A helical minibinder on the ATP-binding protein of an ABC transporter

The surface that the binder covers is made of exposed β-strands, an adjoining glycine-rich loop and the start of a helix, with aromatic and aliphatic side chains lying among charged ones. It belongs to the ATP-binding protein of a bacterial ABC transporter. The binder, 74 residues long, meets it mainly through its first and third helices.

Target sequence: MSAAPLLEVEGLTRDFVLQRGLFGQPVRTLRAVDDVSFSIAPGETLGLVGESGSGKSTTGRMVLRLEEASAGRIRFDGRDITQLRGSALVPVRKQLQVVFQDPFSSLNPRLRVGESVGEPLRSHGLVRGQAEQRERVAALFAQVGLDPRFMDRFPHQFSGGQRQRIGIARAIALGPKLIVADEPITALDVSIQAQIVNLFLDLQEQLGMAYLFIAHDLGMVRYLCHRVAVMLRGRIVEMGPVAQVFADPRHPYTRALLSAAPIPDPAREAQRRRIRYEPVPPPPGARLEEVAAGHWVLAA

Starting binder sequence: EEHFDIFDMFELEDAFEIMEALFRDHERRHGRDESNERAFEALEEAWRALQRNPSPRLVERFYELARELLDRLQ

Modelled complex:
Amino acid sequence: MSAAPLLEVEGLTRDFVLQRGLFGQPVRTLRAVDDVSFSIAPGETLGLVGESGSGKSTTGRMVLRLEEASAGRIRFDGRDITQLRGSALVPVRKQLQVVFQDPFSSLNPRLRVGESVGEPLRSHGLVRGQAEQRERVAALFAQVGLDPRFMDRFPHQFSGGQRQRIGIARAIALGPKLIVADEPITALDVSIQAQIVNLFLDLQEQLGMAYLFIAHDLGMVRYLCHRVAVMLRGRIVEMGPVAQVFADPRHPYTRALLSAAPIPDPAREAQRRRIRYEPVPPPPGARLEEVAAGHWVLAA
Amino acid sequence: EEHFDIFDMFELEDAFEIMEALFRDHERRHGRDESNERAFEALEEAWRALQRNPSPRLVERFYELARELLDRLQ
């Protein structure tokens, strides 16, 4: 019996129409996400992991209500948000924020970074003027380990890791309950990745946020996540507590991903051996089956 | 003329990633084919052009190339 979830995703499905007929009817579609279900507890981090084309980012954007679901339901903080539109989403967006892979694309290059970090506070009416905004932004910079005086600089004056810290400062500005972090460390070298992972951990301890952490490999998942869901070709193939999945990976794809995951310890990385997996379509009607408490695996 | 907005870029990215996965899967099952590789490379170039300068014309070209590649993979 788990605590009431902060996020519940049930049967989430996304179809893209590639081609329409003469009367506008779909004649070709691609299914990006196929009957995906999971939940996230308050203060919990779920890793959603898979290669390009697995549906992980599509799933994250549907949770953020940045893409429409073709089927399924999304409940956030006790409310069904699946069909909310327009101004009804404003309270949700305040509590459900995003960190993207390339913060440069999310930061306006023509604005000082302090303006970008302060923008959520202004747009939600949480600051009364520039002096209050600058005080709040200074505190946010300190929280992400940046000198508050840097708020007057432009994005190009920062390293990739510093820009990522700025993007995180913007994401936490409203005090959200959940952050979707969409490949937030993929573009960074290993030493910087560890620093950003530690920042996420520190902020979670300090602020109590939950995370949906989207990644293409399992390298940092063991350090950041409580649970992991592995996606392949639009479906979750394995899900469970990180310690359990890492100790007893059951799906062949999960085993292959674990064999490919970078290891921060250089000595252990030198000994790492990769396992190749050639995907095989699951049997028709295959479903996740619980193989141990909280550990789910799709038949291979 | 198709209408362009910022959310079309998310959908185009997802479409490209699915097409890449389908292409790689087909290549794994049936071996490499230079014609299919060139079709995928054309789609990839169209996607990169969209990332640099989104427009309805480039969106139409992207989908045209995606459909052509899908025809080759069937």

All structures and binding outcomes here come from computation, and none has been measured. Each step mutates the binder and is compared with the reference, the best design up to that point.

The first step is A15I/Q74E. Predicted binding is improved, and the variant becomes the reference. In the binder's first helix, Ala15 only grazes target Phe16, whereas isoleucine reaches both Phe16 and Leu18 on the target's strand. At the binder's C-terminus, Gln74 hardly meets target Arg28, while glutamate forms a salt bridge with it. Binder Arg67 gives up a backbone hydrogen bond to that arginine. Better nonpolar packing and the new charge pair are both plausible contributors.

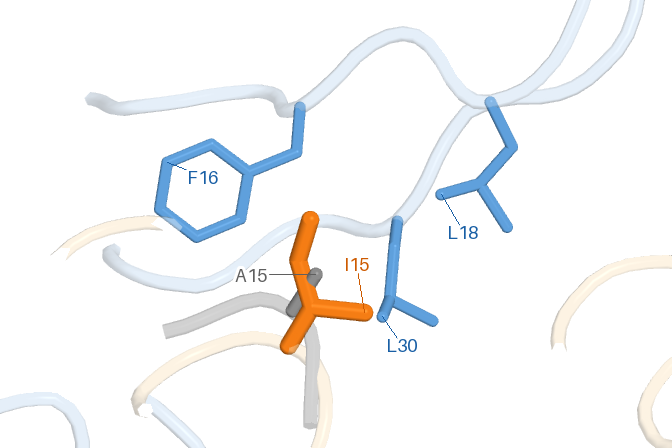
A15I beside target Phe16, Leu18 and Leu30, with the old side chain gray, the new one orange and target residues blue. The close-ups each come from a single predicted structure, whose polar contacts are dashed; only those that persist from model to model count as bonds in the text.

With E11W/D71E, predicted binding is essentially unchanged, and the reference stays. Binder Glu11 pairs with target Arg14 and lies against Phe16. Tryptophan retains the Phe16 contact and exchanges the salt bridge for packing and a hydrogen bond with target Glu67. In the third helix, lengthening Asp71 to glutamate loses its salt bridge to target Arg28. Gains and losses may roughly cancel.

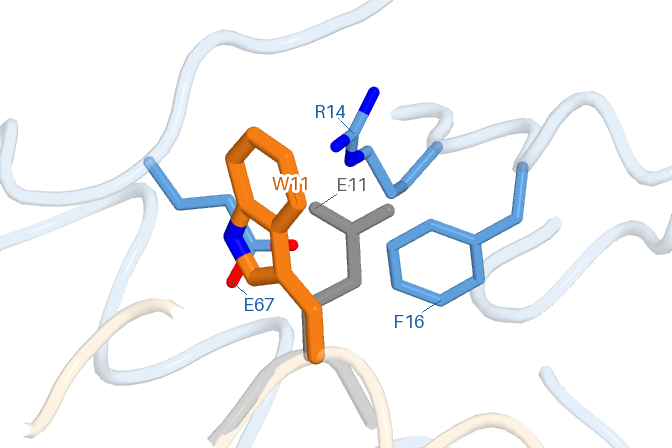
E11W with target Arg14, Phe16 and Glu67.

The pair I15V/L70F is computed to be strongly unfavorable and is discarded. Valine, a carbon shorter than isoleucine, still touches target Phe16 but falls short of Leu18. In the third helix, Leu70 rests on target Arg28, and phenylalanine there adds Leu18 and Leu30. The binder shifts, however, parting its Phe10 from target Phe100 and its Glu17 from target Ser52. The larger ring may win its local contacts at the expense of the overall fit, though the valine could also be responsible.

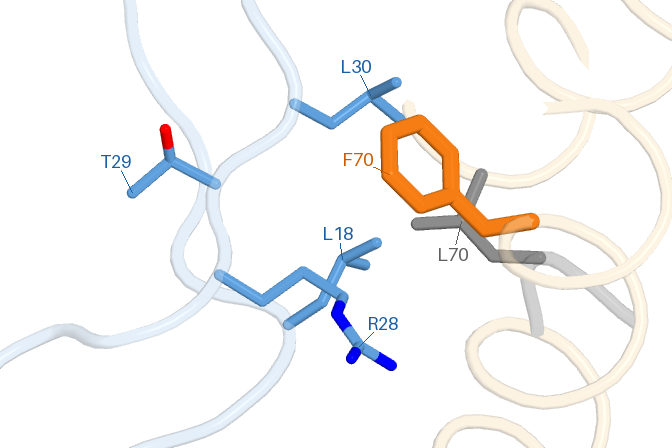
L70F with target Leu18, Arg28, Thr29 and Leu30.

F62H improves predicted binding and is carried forward. Neither phenylalanine nor histidine at this third-helix position makes a lasting contact with the target. The differences appear elsewhere: binder Ile15 now reaches target Leu30, binder Ile18 meets target Gly53, and binder Arg67 lies against target Arg28. A small adjustment in how the helices sit is possible, but the contacts do not show how histidine would cause it.

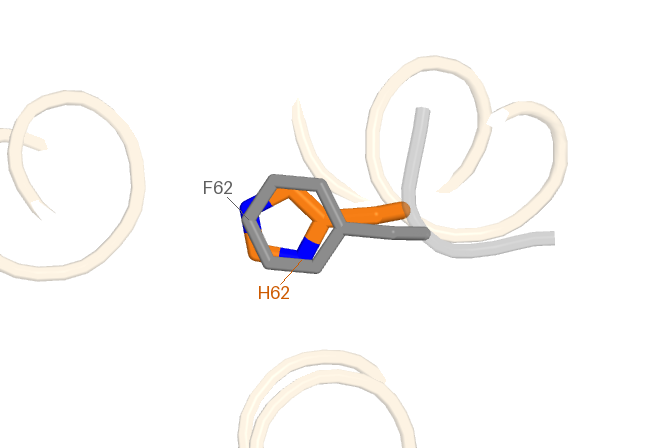
F62H, with no target residue near enough to be drawn.

M19L/Y63I leaves predicted binding about where it was and is not adopted. Position 19 of the binder's first helix touches target Leu30 as either methionine or leucine, and position 63 of the third touches target Leu18 as either tyrosine or isoleucine. These sites appear to need nonpolar surface more than a particular shape.

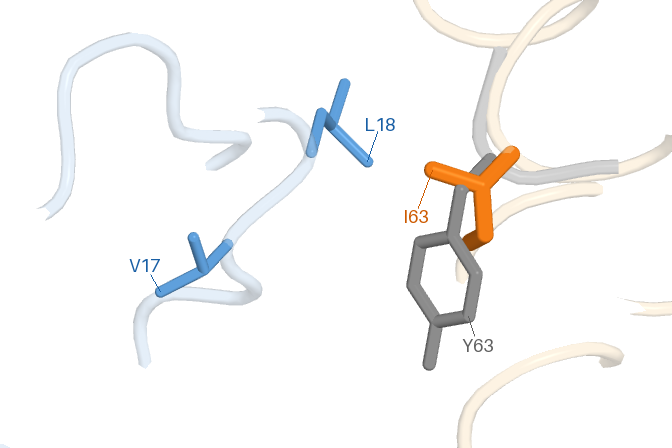
Y63I with target Val17 and Leu18.

R28Y, in the binder's first helix, reduces predicted binding, so arginine stays. The binder's Arg28 forms a salt bridge with target Glu278 while lying near the like charge of target Arg233. Tyrosine removes both interactions and simply rests against Glu278. The contacts of binder Ile18 with target Gly53 and of binder Arg67 with target Arg28 also disappear. In this setting, relief from repulsion seems not to repay what is lost.

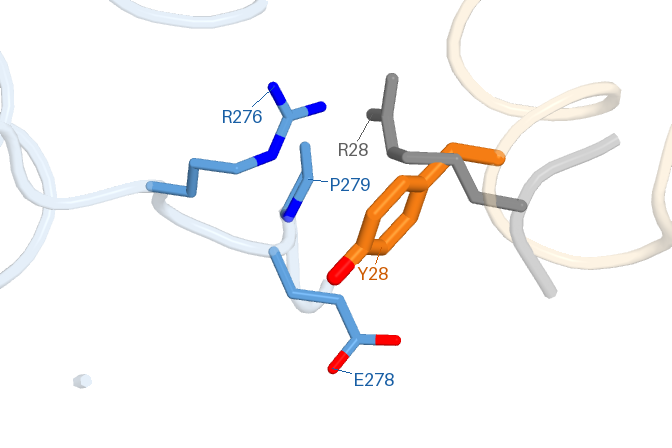
R28Y with target Arg276, Glu278 and Pro279.

For E74R, predicted binding is sharply reduced, and the mutation is rejected. The binder's terminal glutamate pairs with target Arg28, and arginine would turn that attraction into a repulsion. The variant cannot be placed reliably on the target, so its contacts are unknown, but the charge reversal is a likely cause.

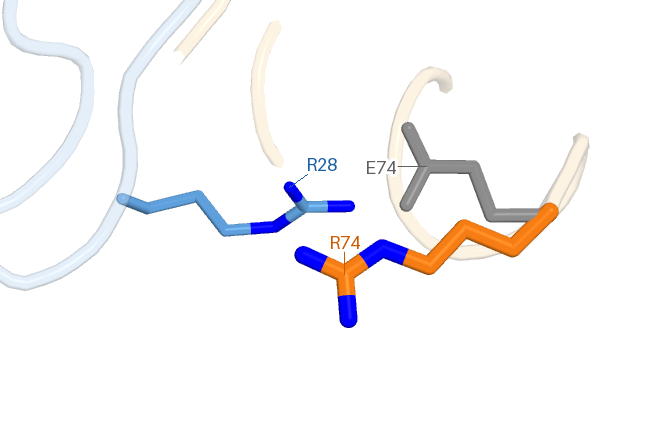
E74R near target Arg28, with the variant overlaid on the earlier design's pose.

I18E is computed to be highly unfavorable, leaving the reference as it is. Ile18 of the binder's first helix sits among target Phe16, Leu30, Ala32 and Gly53, and glutamate retains only Leu30. The third helix also loses contacts with target Leu18 and Leu30. Binder Phe10 picks up target Leu66 and Glu67, and binder Glu13 pairs with target Arg61, but these do not compensate. A carboxylate in this nonpolar hollow probably sheds water without finding a partner to replace it.

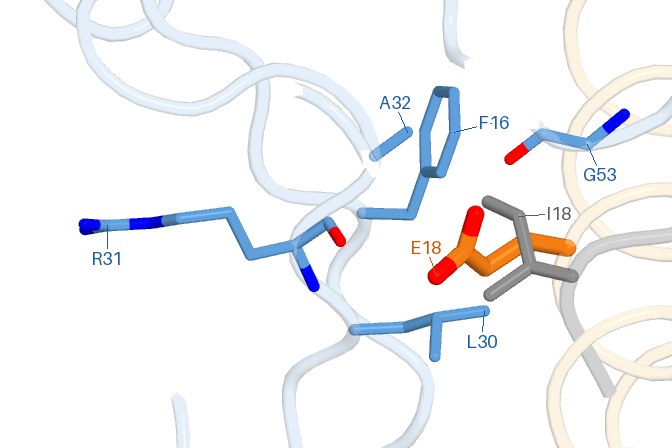
I18E with target Phe16, Leu30, Arg31, Ala32 and Gly53.

Under I6W/E17L/I18M, all in the first helix, predicted binding is reduced and nothing is kept. Binder Ile6 brushes target Ser105, and tryptophan finds no stable partner. Leu17 lies on target Ser52 as glutamate does, and Met18 touches the same residues as isoleucine. The contacts therefore do little to explain the loss. Methionine's flexibility or the removal of a polar group beside the serine might matter.

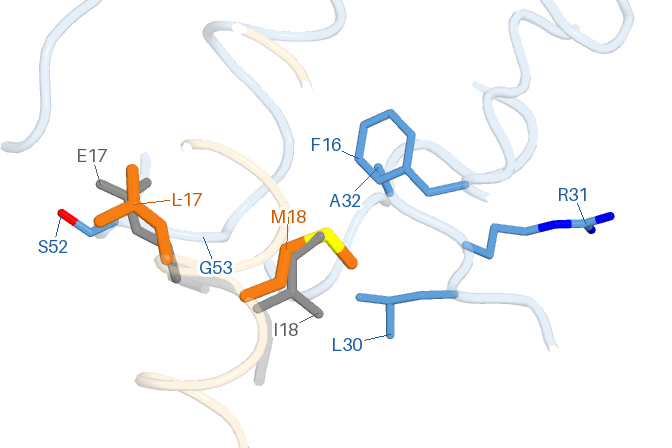
I18M and E17L with target Phe16, Leu30, Arg31, Ala32, Ser52 and Gly53.

E17K/Y63T/L70V is computed to be unfavorable and is set aside. Lys17 only skims target Ser52 and Gly53, where glutamate rests on the serine. Thr63 still meets target Leu18, with a smaller and more polar side chain. Val70 keeps target Arg28 but no longer reaches Leu30 as leucine does. Thinner packing across both helices is a reasonable explanation, though no single mutation can be blamed.

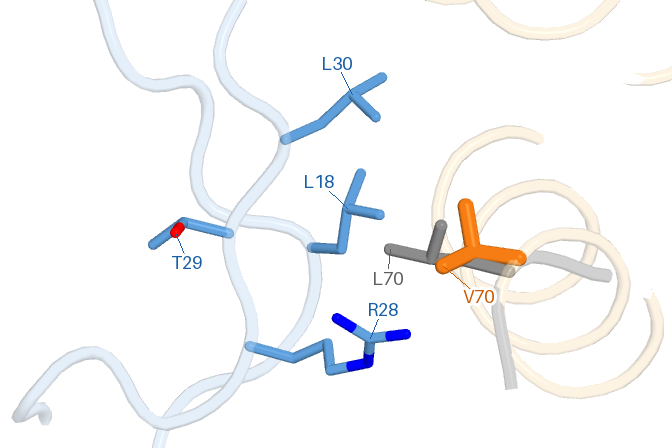
L70V with target Leu18, Arg28, Thr29 and Leu30.

The combination E17Q/D71E/E74Q greatly reduces predicted binding and is dropped. Gln17 preserves the contact with target Ser52, and Glu71 this time maintains the salt bridge to target Arg28. Gln74 loses its hold on that arginine, as does binder Arg67. Together with E74R, this points to the terminal negative charge as important, although the charge removed at position 17 may also count.

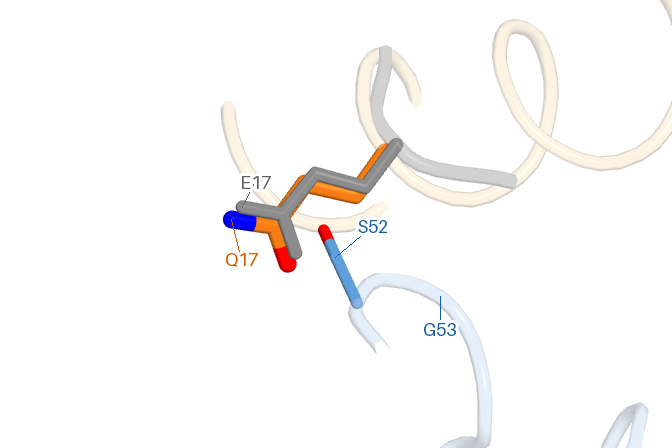
E17Q with target Ser52 and Gly53.

With F10M/D14E/R67A, predicted binding is improved, and this variant becomes the reference. In the first helix, Met10 covers target Arg61 and Phe100 as phenylalanine did. Binder Asp14 has a hydrogen bond to target Thr58 and a salt bridge to Arg61, but sits close to the negative Glu67. The longer glutamate leaves all of these, stays on target Phe16 and hydrogen bonds to the backbone of Gly55, in the kind of loop whose amide groups suit anions. In the third helix, Ala67 keeps target Leu18 and Gln19 while removing a positive side chain from beside target Arg28. Binder Ile18 loses target Phe16. Better placement of charge may explain the gain, but the mutations are not tested separately.

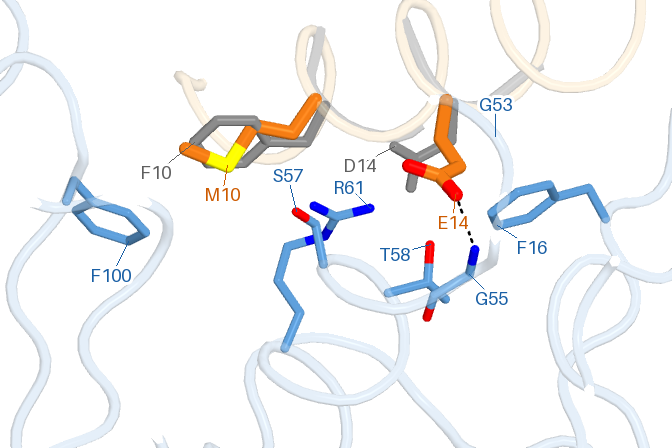
D14E and F10M with target Phe16, Gly53, Gly55, Ser57, Thr58, Arg61 and Phe100.

I18N lowers predicted binding and is not retained. Isoleucine touches target Leu30, Ala32 and Gly53, but asparagine meets only Leu30, and binder Leu70 loses that leucine as well. The pattern resembles I18E, suggesting that even a neutral polar group fills this site poorly.

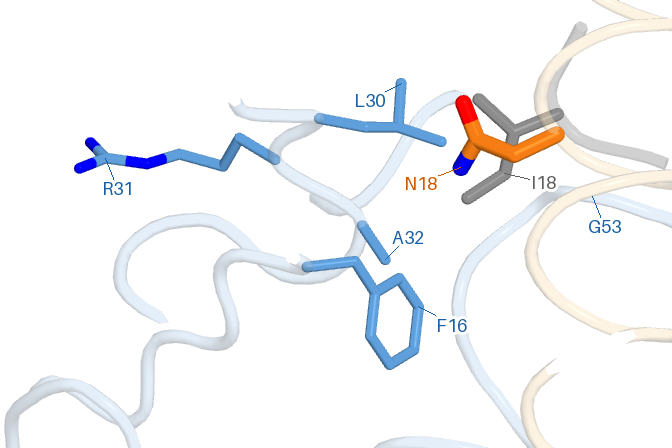
I18N with target Phe16, Leu30, Arg31, Ala32 and Gly53.

For E17N/I18L/D25Y, the computed effect is unfavorable, and the reference holds. Asn17 has only glancing contact with target Ser52 and Gly53. Leu18 keeps target Leu30 and Ala32 but misses Gly53, and binder Ile15 slips off Leu30. Farther along the first helix, Tyr25 trades aspartate's salt bridge with target Arg233 for packing on Pro279 and a hydrogen bond to its backbone. Binder Arg28 no longer lies near Arg233. Either looser packing or the missing salt bridge could account for the loss.

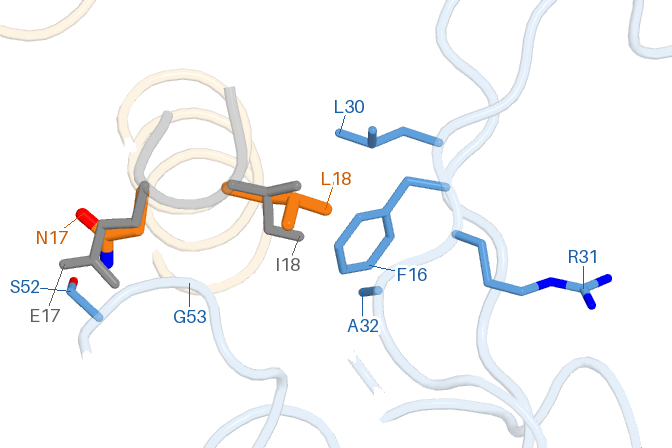
I18L and E17N with target Phe16, Leu30, Arg31, Ala32, Ser52 and Gly53.

F7L/R28Y makes no appreciable difference to predicted binding and is not taken up. Near the binder's N-terminus, leucine replaces phenylalanine against target Leu66. Tyr28 escapes the repulsion from target Arg233 and rests on Glu278, while binder Asp25 gains packing on Arg233 and binder Arg29 on target Pro281. These additions at the rim appear to be worth little overall.

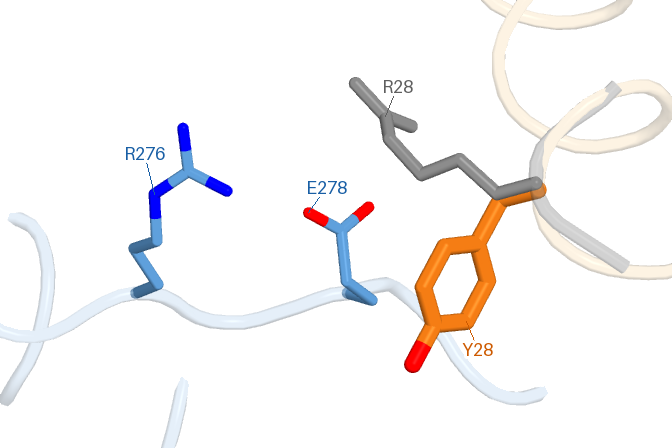
R28Y with target Arg276 and Glu278.

When R28Y is made alone in the present reference, predicted binding is about the same, and arginine remains. Tyrosine packs against target Glu278 and hydrogen bonds to it, replacing an arginine that lies near target Arg233. Unlike in the earlier reference, that arginine has no salt bridge to Glu278 to give up, which may be why the same mutation now costs nothing evident.

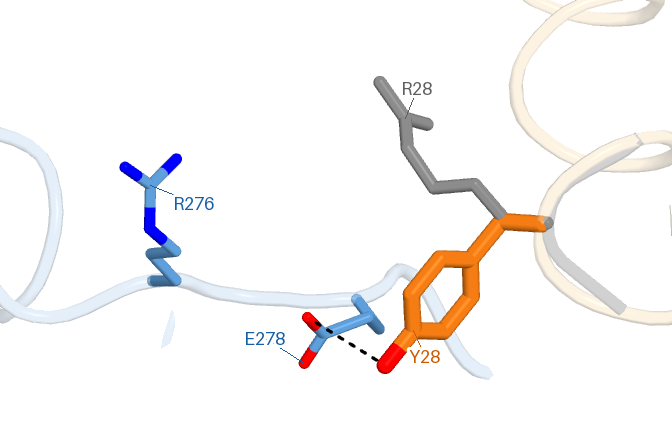
R28Y beside target Arg276 and Glu278.

The best design overall carries F10M/D14E/A15I/F62H/R67A/Q74E. Its predicted binding is much improved over the start, and its interface is modelled with confidence.

Final binder sequence: EEHFDIFDMMELEEIFEIMEALFRDHERRHGRDESNERAFEALEEAWRALQRNPSPRLVERHYELAAELLDRLE

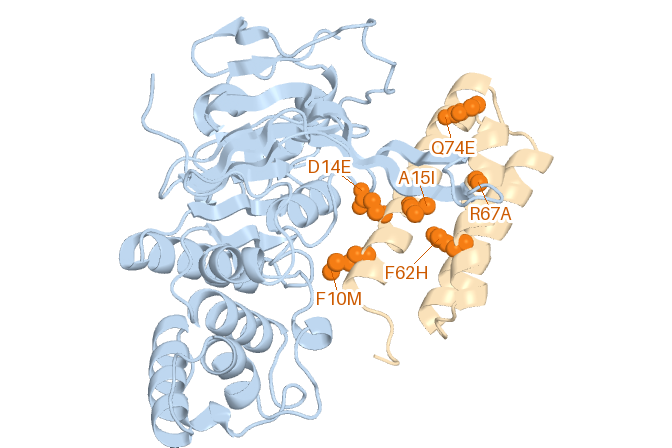
The whole final complex, with the target pale blue, the binder pale orange and side chains that differ from the start as orange spheres.

The predictions favor a binder that covers target Phe16, Leu18, Leu30 and Ala32 with well-fitted aliphatic side chains. Isoleucine at binder positions 15 and 18 and leucine at 70 serve best among those tried. Polar residues at 18 are the clearest thing to avoid, and designs with a smaller residue at 15 or a resized one at 70 also fare worse, though only in combination with other mutations. Binder positions 7, 19 and 63 accept other nonpolar residues. The favored design also has methionine at 10, alanine at 67 and histidine at 62, the last for reasons that remain unclear.

Around this core, the predictions favor acidic side chains on the binder: Glu74 and Asp71 facing target Arg28, Asp25 facing Arg233, and Glu14 and Glu17 along the glycine-rich loop. The evidence is strongest at 74, where a positive charge should be avoided, and is indirect at the others. Aromatic replacements at binder positions 11, 25 and 28 make new contacts, but no design carrying one has improved predicted binding.